Biochemist: The target is the HicA toxin of a Dyadobacter toxin-antitoxin system, or possibly one domain of it: MKARKSKDIQKALQKQGFESFTEKDHHQLHYLVVDGKKQAIFTYVGKAPLSPELMDTLSGQLQLSEEKMAESFFSGRLNPEKYVGMLREKEIIG

The starting binder is a 113-residue nanobody: DVQLQASGGGSVQAGGSLRLSCVASQNISRFMFLGWYRQVPGSQRERVALIAGDELFYAGSVEGRFTISRDNAKNSIYLQMNNLKPEDSAVYYCRALNRDSYWGQGTQVTVSS

Predicted starting complex, target first:
């Protein structure tokens, strides 16, 4: 995976329908939200840039198992309906 | 790679309770998602309950009646089912998911009115 800045990751997450939620310890969790409901897909994104190794970990948390799809997600080129459709096919979301 | 063995199903009258167990052959702490699904013949499989990290998610039809939990020391996932209704009758499957998905063999739950 290509290394990426936190702000670029957060932009990609927002485009795909993720929303940020601040926990008690001031950490931000990003949850996929569909039809106003938090889904069982979420990740933590800190302020530091992510190395290629950490981008692989993040991709796994987002169920982006194919590198082409993962790079499209983080570059902002992935159709959000395609991402949600993949999660429904995997039976992770309803 | 991972084997899941589901148990605890059975027959119970409406209003009753059952506790499903699912034992994994490997450490369950490595999985992002642990869950219970159910299927009635001729229907699509339904997600019933899911543990995702520290968060719990339930189907609306079971919320408040079912509780998913895990015990990492026993490599086990549980589903406590209270106030059972005939519409809860199904084969219940446990699942462990990271990049790959592993399913238990299923355990039958039958709720009679």
């Amino acid at each position: 995976m290509k290394a990426r800045k936190s702000k670029d990751i957060q932009k990609a997450l927002q485009k795909q329908g993720f929303e940020s939620f601040t926990e008690k310890d001031h950490h931000q969790l990003h949850y996929l939200v569909v039809d106003g409901k938090k889904q069982a897909i979420f990740t933590y994104v800190g302020k530091a840039p992510l190395s290629p190794e950490l981008m692989d970990t993040l991709s796994g948390q987002l169920q982006l198992s194919e590198e082409k799809m993962a790079e499209s997600f983080f570059s902002g080129r992935l159709n959000p309906e395609k991402y949600v459709g993949m999660l429904r096919e995997k039976e992770i979301i309803g | 790679d991972v084997q899941l063995q589901a148990s605890g199903g059975g027959s119970v009258q409406a209003g009753g309770s059952l506790r499903l167990s699912c034992v994994a052959s490997q450490n369950i702490s490595r999985f992002m998602f642990l869950g219970w699904y159910r299927q009635v013949p001729g229907s699509q499989r339904e997600r019933v309950a899911l543990i995702a990290g520290d968060e719990l998610f339930y189907a609306g039809s079971v919320e408040g009646r079912f509780t998913i939990s895990r015990d990492n020391a026993k490599n086990s996932i549980y589903l406590q089912m209270n106030n059972l209704k005939p519409e809860d009758s199904a084969v219940y499957y446990c699942r462990a998911l990271n990049r790959d998905s592993y399913w238990g063999q299923g355990t039958q739950v039958t709720v009679s009115s």

How does it sit?

Structural biologist: Every structure and binding outcome here is computed, not measured. Numbering runs sequentially along each chain, without an antibody scheme. The binder's CDR2 lies against target Tyr31, Gln39, Ala40 and Phe42, while Phe33 in CDR1 reaches target Ala40, Ile41, Gln63 and Ile92. Framework residues Tyr37, Arg45 and Arg47 join CDR3 in holding the target's Lys90 to Ile92 stretch.

Biochemist: The first trial is M32L+L97K. Met32 in CDR1 has no steady target contact, and Leu97 in CDR3 packs against target Ile92. Can the variant out-bind the starting design, our incumbent?

Structural biologist: No, it is predicted to fall short, with no reliable pose. Charged lysine may be a poor partner for an isoleucine, but the two edits cannot be separated here.

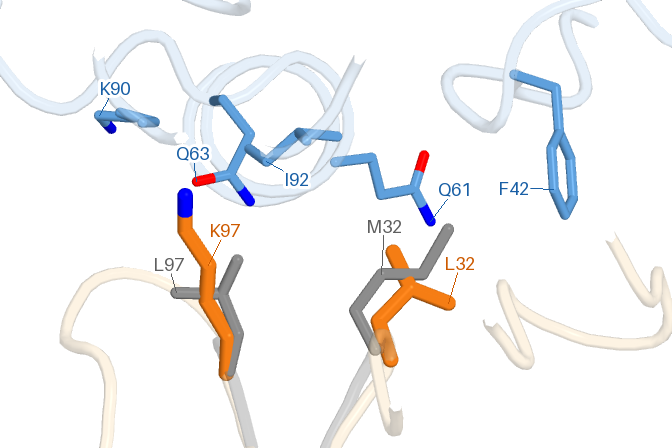
M32L+L97K overlaid on the earlier pose near target Gln61, Gln63 and Ile92, with old side chains gray, new ones orange and target residues blue. Each close-up shows one of several predicted models, with close polar atoms joined by dashes; the text counts only contacts that most of the models share.

Biochemist: L97G+N98Y changes that leucine and its neighbour Asn98, whose backbone hydrogen-bonds to target Gln63. Does it improve binding?

Structural biologist: No, the prediction is a regression, and the placement is uncertain. Glycine leaves no side chain to cover target Ile92 and may loosen CDR3, though the bulky tyrosine could also contribute.

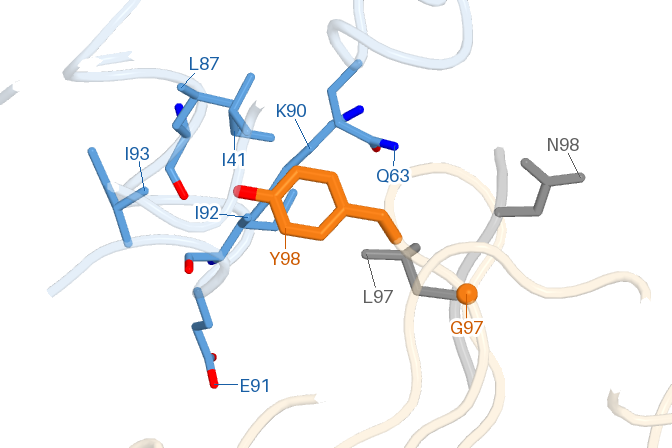
L97G+N98Y overlaid on the earlier pose near target Gln63, Glu91 and Ile92.

Biochemist: Is M32I alone, at that CDR1 position without a steady contact, a stronger binder?

Structural biologist: No, it is predicted to be weaker, without a dependable pose. Isoleucine branches closer to the backbone than methionine does, but the contacts do not explain this result.

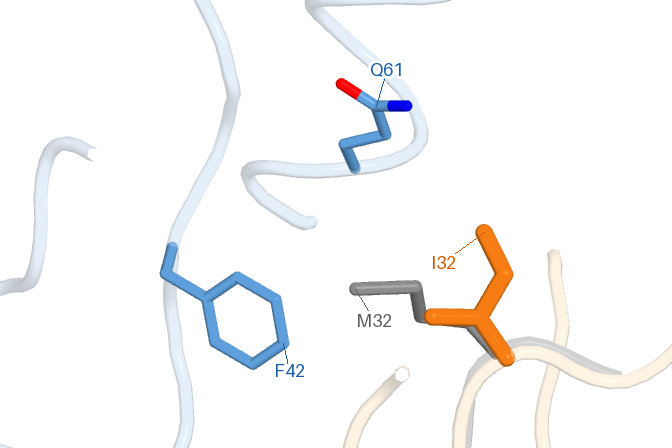
M32I overlaid on the earlier pose near target Phe42 and Gln61.

Biochemist: Now L97K by itself, replacing the leucine against target Ile92. Can it out-bind the incumbent?

Structural biologist: No, it falls short in the prediction and finds no convincing position. So the lysine alone is enough to do harm. I infer that this spot prefers leucine's compact hydrocarbon to a long chain whose charged tip needs water.

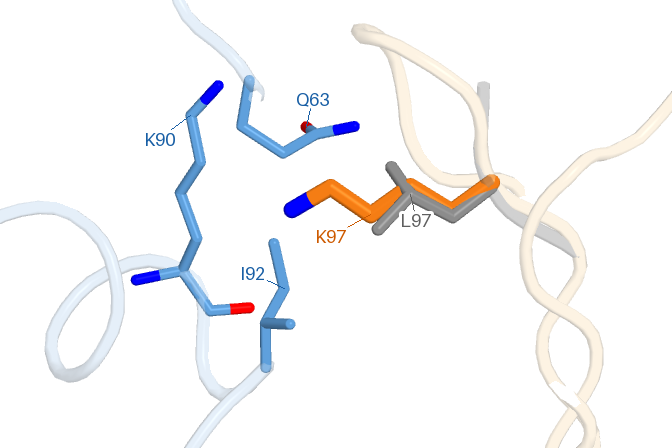
L97K overlaid on the earlier pose near target Gln63, Lys90 and Ile92.

Biochemist: A52I+G53A enlarges two CDR2 residues. Ala52 rests on target Ala40 and Phe42, and Gly53 just grazes Phe42. Is that an improvement?

Structural biologist: No, a computed regression, with the docking unresolved. The loop may sit too close to the target's strand for extra bulk, or it may need glycine's backbone freedom.

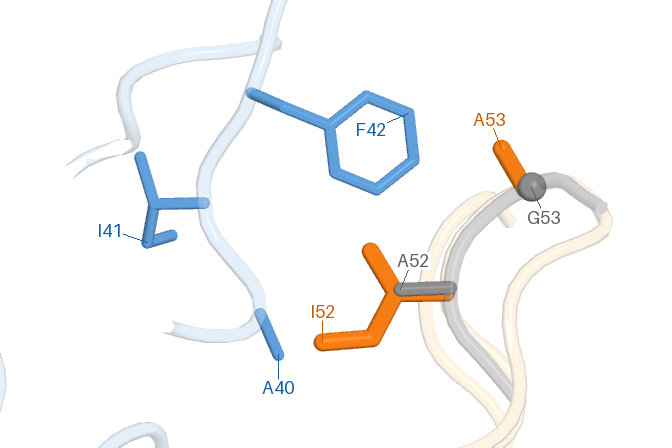
A52I+G53A overlaid on the earlier pose near target Ala40, Ile41 and Phe42.

Biochemist: Phe57 in CDR2 lies across target Gln39 and Ala40. Is the F57H variant a stronger binder?

Structural biologist: No, weaker as modelled, and no pose is trustworthy. Histidine keeps a flat ring, but a smaller, more polar one, which probably covers this loop less well.

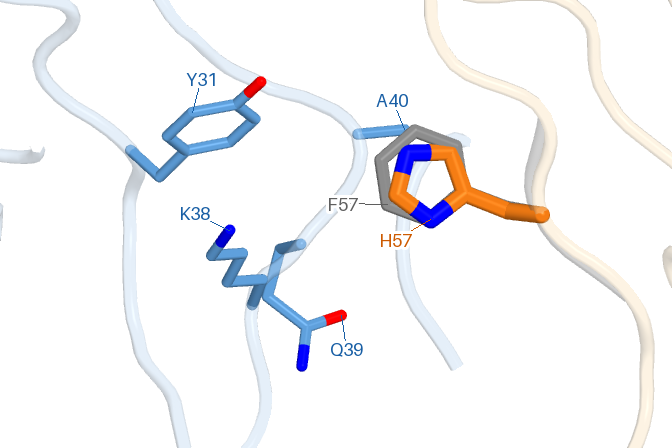
F57H overlaid on the earlier pose near target Tyr31, Gln39 and Ala40.

Biochemist: M32L+F57W puts a larger ring against target Gln39 and Ala40 and changes the non-contacting Met32. Can it beat the incumbent?

Structural biologist: No, it is expected to bind less well, and its orientation is unclear. Tryptophan might be too wide for the site, but M32L could share the blame.

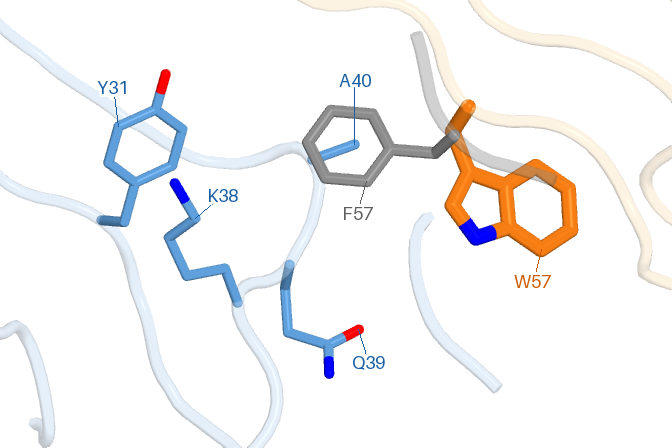
F57W beside target Tyr31, Lys38, Gln39 and Ala40.

Biochemist: F57G+R99S removes that ring and shortens Arg99 in CDR3, which only brushes target Ser65. Does binding improve?

Structural biologist: No, predicted binding regresses, with no settled pose. Losing the ring's packing seems likelier to matter than losing a glancing contact, although neither edit is isolated.

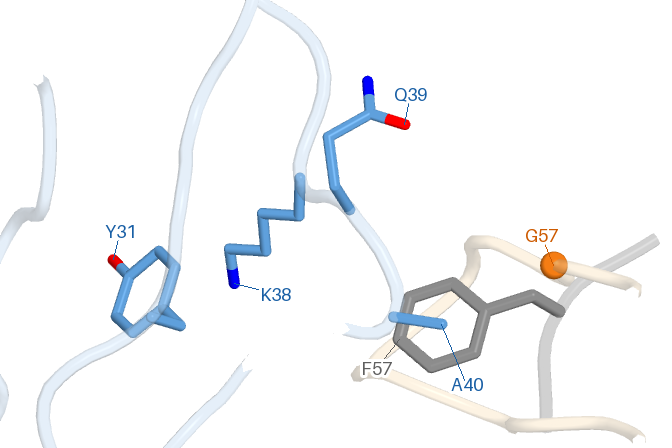
F57G beside target Tyr31, Lys38, Gln39 and Ala40.

Biochemist: Next is E55L+L97I. Glu55 in CDR2 hydrogen-bonds to target Tyr31 and packs against both it and Phe42, while Leu97 meets target Ile92. Is the variant stronger?

Structural biologist: No, it is computed to be weaker and cannot be placed with confidence. Leucine at 55 cannot make the side-chain hydrogen bond, and isoleucine at 97 branches differently. Either could matter.

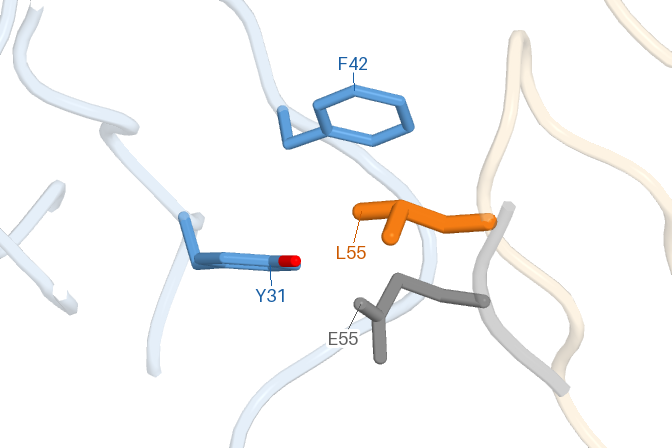
E55L beside target Tyr31 and Phe42.

Biochemist: R95Y+R99K changes two CDR3 arginines. Arg95 hydrogen-bonds to the backbone of target Lys90 and Glu91, and Arg99 skims target Ser65. Can it out-bind the incumbent?

Structural biologist: No, the modelled binding falls short, with an unreliable pose. Arginine can donate hydrogen bonds to several carbonyls at once, which tyrosine cannot. That is my suspicion, though R99K comes with it.

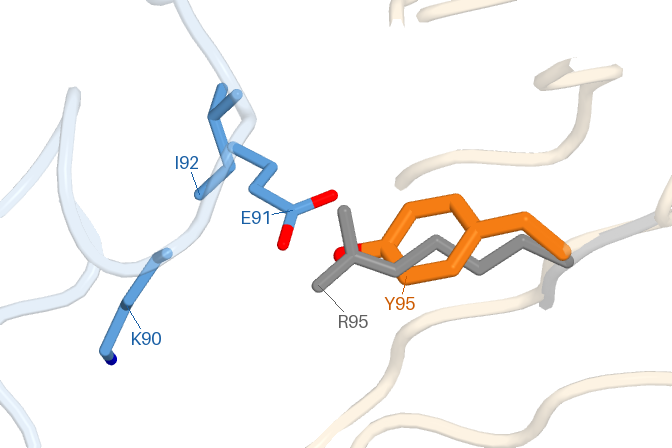
R95Y overlaid on the earlier pose near target Lys90, Glu91 and Ile92.

Biochemist: A52G removes the methyl group resting on target Ala40 and Phe42. Does that represent an improvement?

Structural biologist: No, it is a predicted regression, again without a firm placement. The methyl probably fills a small space or steadies the loop. Together with the earlier isoleucine variant, this suggests alanine is about the size that fits.

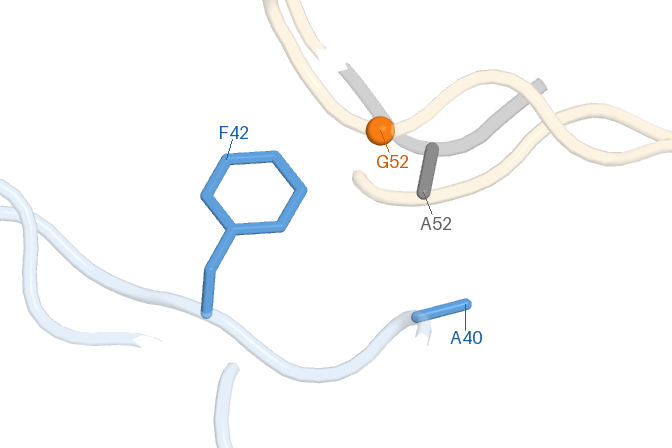
A52G beside target Ala40 and Phe42.

Biochemist: M32I+E55K changes the non-contacting Met32 and reverses the charge of Glu55, which sits against target Tyr31 and Phe42. Is it a stronger binder?

Structural biologist: Yes, far stronger by prediction, and it becomes the incumbent. Lys55 forms a salt bridge with target Glu23 and still packs on Phe42. Ile32 lightly touches target Gly60 and Gln63. The hydrogen bonds from position 55 to target Tyr31 and from Asn98 to target Gln63 are lost.

M32I alone was unfavorable, so the lysine makes the difference, at least alongside Ile32. It likely replaces an acid near an acid with an attractive pair, something leucine could not offer.

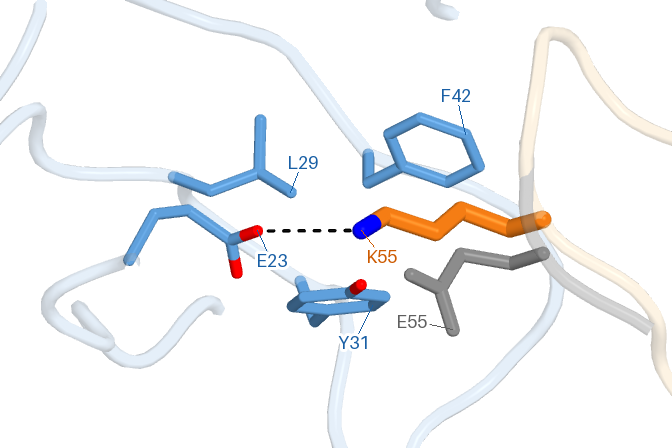
E55K beside target Glu23, Leu29, Tyr31 and Phe42.

Biochemist: On that incumbent comes F33L+F57Y. Phe33 packs against target Ala40, Ile41, Gln63 and Ile92, and Phe57 against target Gln39, Ala40 and now Phe42. Can the variant do better?

Structural biologist: No, it is predicted to fall far short, with no credible pose. Leucine may underfill the central site, and tyrosine's hydroxyl may lack room or a partner. Their effects cannot be told apart.

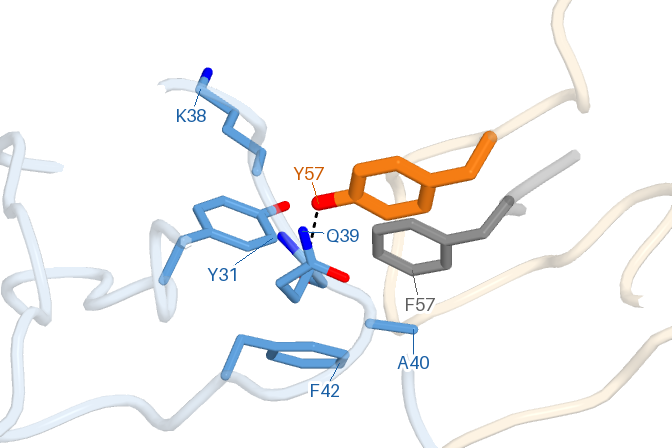
F57Y beside target Tyr31, Gln39, Ala40 and Phe42.

Biochemist: L56P changes a CDR2 residue with no steady target contact. Does it improve binding?

Structural biologist: Yes, a predicted improvement, and it is carried forward. Pro56 makes no steady contact either, but the binder's Leu50 now packs against target Ile92. Proline restricts the backbone, so it may hold Lys55 and Phe57 in a useful arrangement.

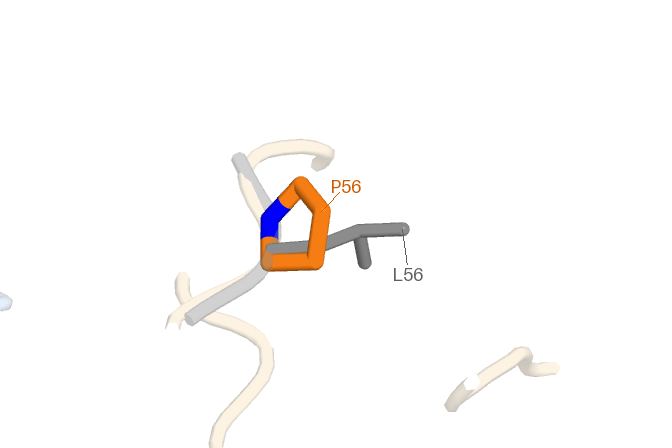
L56P, with no target residue close enough to be drawn.

Biochemist: F57P puts a proline next door, where Phe57 now spans target Tyr31, Gln39, Ala40 and Phe42. Is this variant stronger?

Structural biologist: No, far weaker in the model, and its position is undetermined. Unlike Leu56, this side chain is part of the interface. Proline probably cannot reach across that surface, and consecutive prolines may distort the loop.

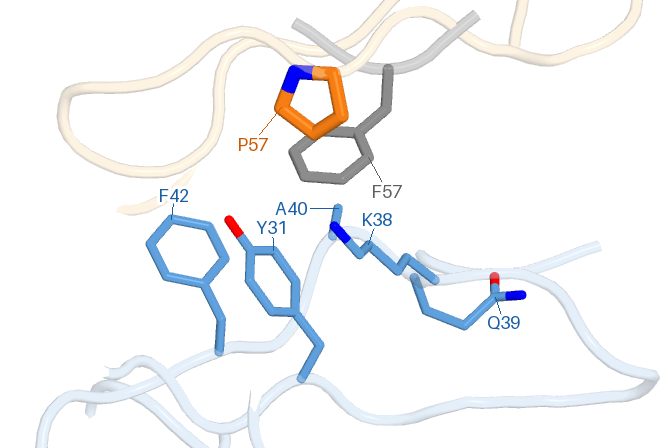
F57P overlaid on the earlier pose near target Tyr31, Gln39, Ala40 and Phe42.

Biochemist: F57L+L97Y trades that same ring for leucine and puts a ring where Leu97 meets target Ile92. Can it out-bind the incumbent?

Structural biologist: No, computed binding falls well short, with no secure pose. Both sites keep substantial nonpolar surface, so shape probably matters as well as greasiness, at one of them at least.

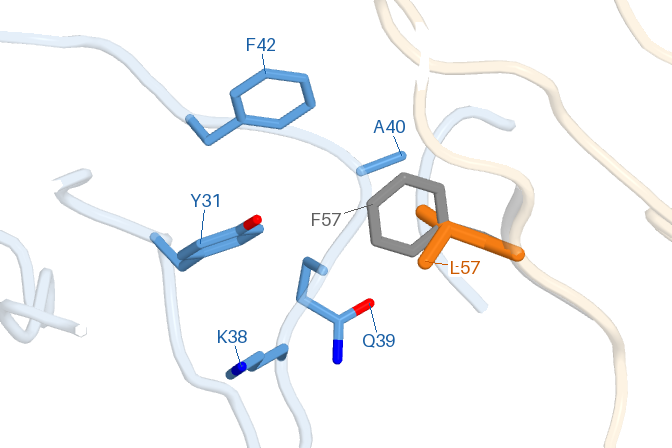
F57L overlaid on the earlier pose near target Tyr31, Gln39, Ala40 and Phe42.

Biochemist: F33L+F57H changes both the ring against target Ala40, Ile41, Gln63 and Ile92 and the one spanning target Tyr31, Gln39, Ala40 and Phe42. Is it an improvement?

Structural biologist: No, a large predicted regression, with the pose in doubt. Shrinking both side chains probably sacrifices packing. Histidine was already unfavorable in the starting design, so leucine's own share remains unknown.

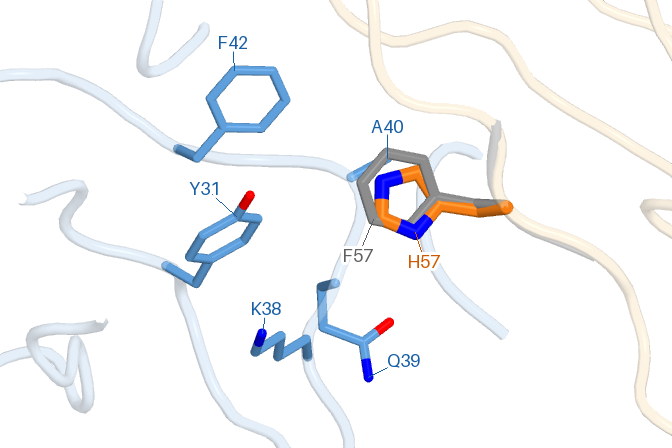
F57H overlaid on the earlier pose near target Tyr31, Gln39, Ala40 and Phe42.

Biochemist: F33W+L34M enlarges the CDR1 ring against target Ala40, Ile41, Gln63 and Ile92, and changes Leu34, which has no steady contact. Is it a stronger binder?

Structural biologist: Yes, it is predicted to be stronger, and both edits are kept. Trp33 hydrogen-bonds to the backbone of target Ala40 and packs against Ile41, Gln61 and Gln63, though no longer Ile92. Met34 has no steady contact. The binder's Ile32 and Leu50 gain packing on target Gln61 and Ala40 respectively, and Asn98 recovers its bond to target Gln63. Tryptophan's ring NH, which phenylalanine lacks, is a plausible reason, but Met34 could help indirectly.

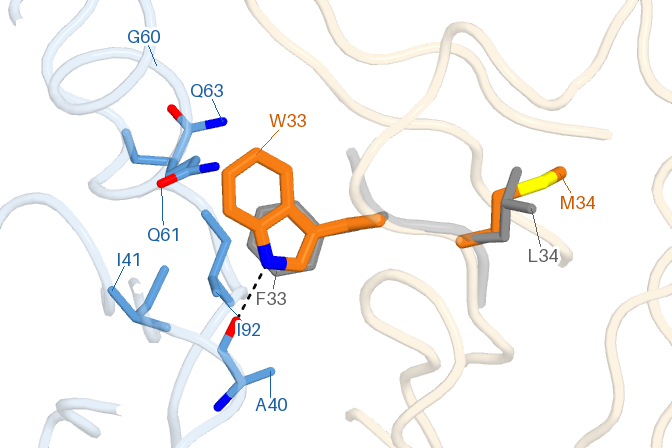
F33W+L34M near target Ala40, Ile41, Gln61, Gln63 and Ile92.

Biochemist: Which design is best overall?

Structural biologist: That last one, carrying M32I+F33W+L34M+E55K+L56P. Its interface is confidently modelled, and its predicted binding is far better than at the start. Its sequence is: DVQLQASGGGSVQAGGSLRLSCVASQNISRFIWMGWYRQVPGSQRERVALIAGDKPFYAGSVEGRFTISRDNAKNSIYLQMNNLKPEDSAVYYCRALNRDSYWGQGTQVTVSS

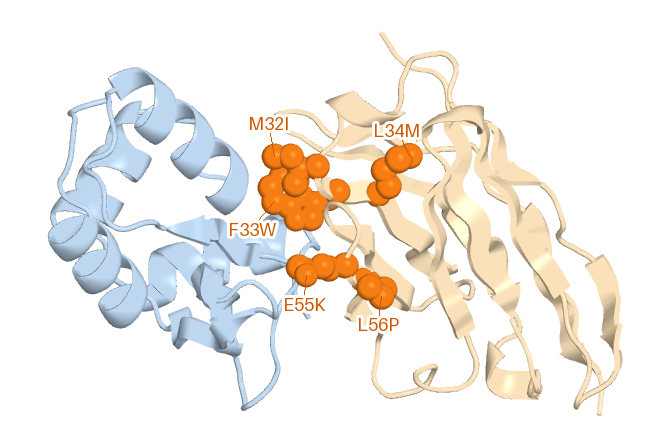
The whole final complex, with the target pale blue, the binder pale orange and side chains that differ from the start as orange spheres.

Biochemist: So what does this target want from a binder?

Structural biologist: In CDR2, the predictions favor lysine at 55, pairing with target Glu23 while packing on Leu29, Tyr31 and Phe42. They favor proline at 56, a small alanine at 52, and phenylalanine at 57 over target Tyr31, Lys38 to Ala40, and Phe42. In CDR1 they favor a large aromatic that can donate a hydrogen bond at 33, tested as tryptophan together with Met34.

The target's Lys90 to Ile92 stretch takes polar partners for its backbone from the binder's Tyr37, Arg47 and Arg95, a salt bridge from Arg45 to Glu91, and nonpolar cover from Leu50 and Leu97. Of these, only positions 95 and 97 were varied.

The predictions argue against lysine at 97, glycine at 52, and histidine or proline at 57. Less directly, since the edits came in pairs, they also discourage other replacements at 57 and 97, shrinking 33, enlarging 52 and 53, and giving up Arg95.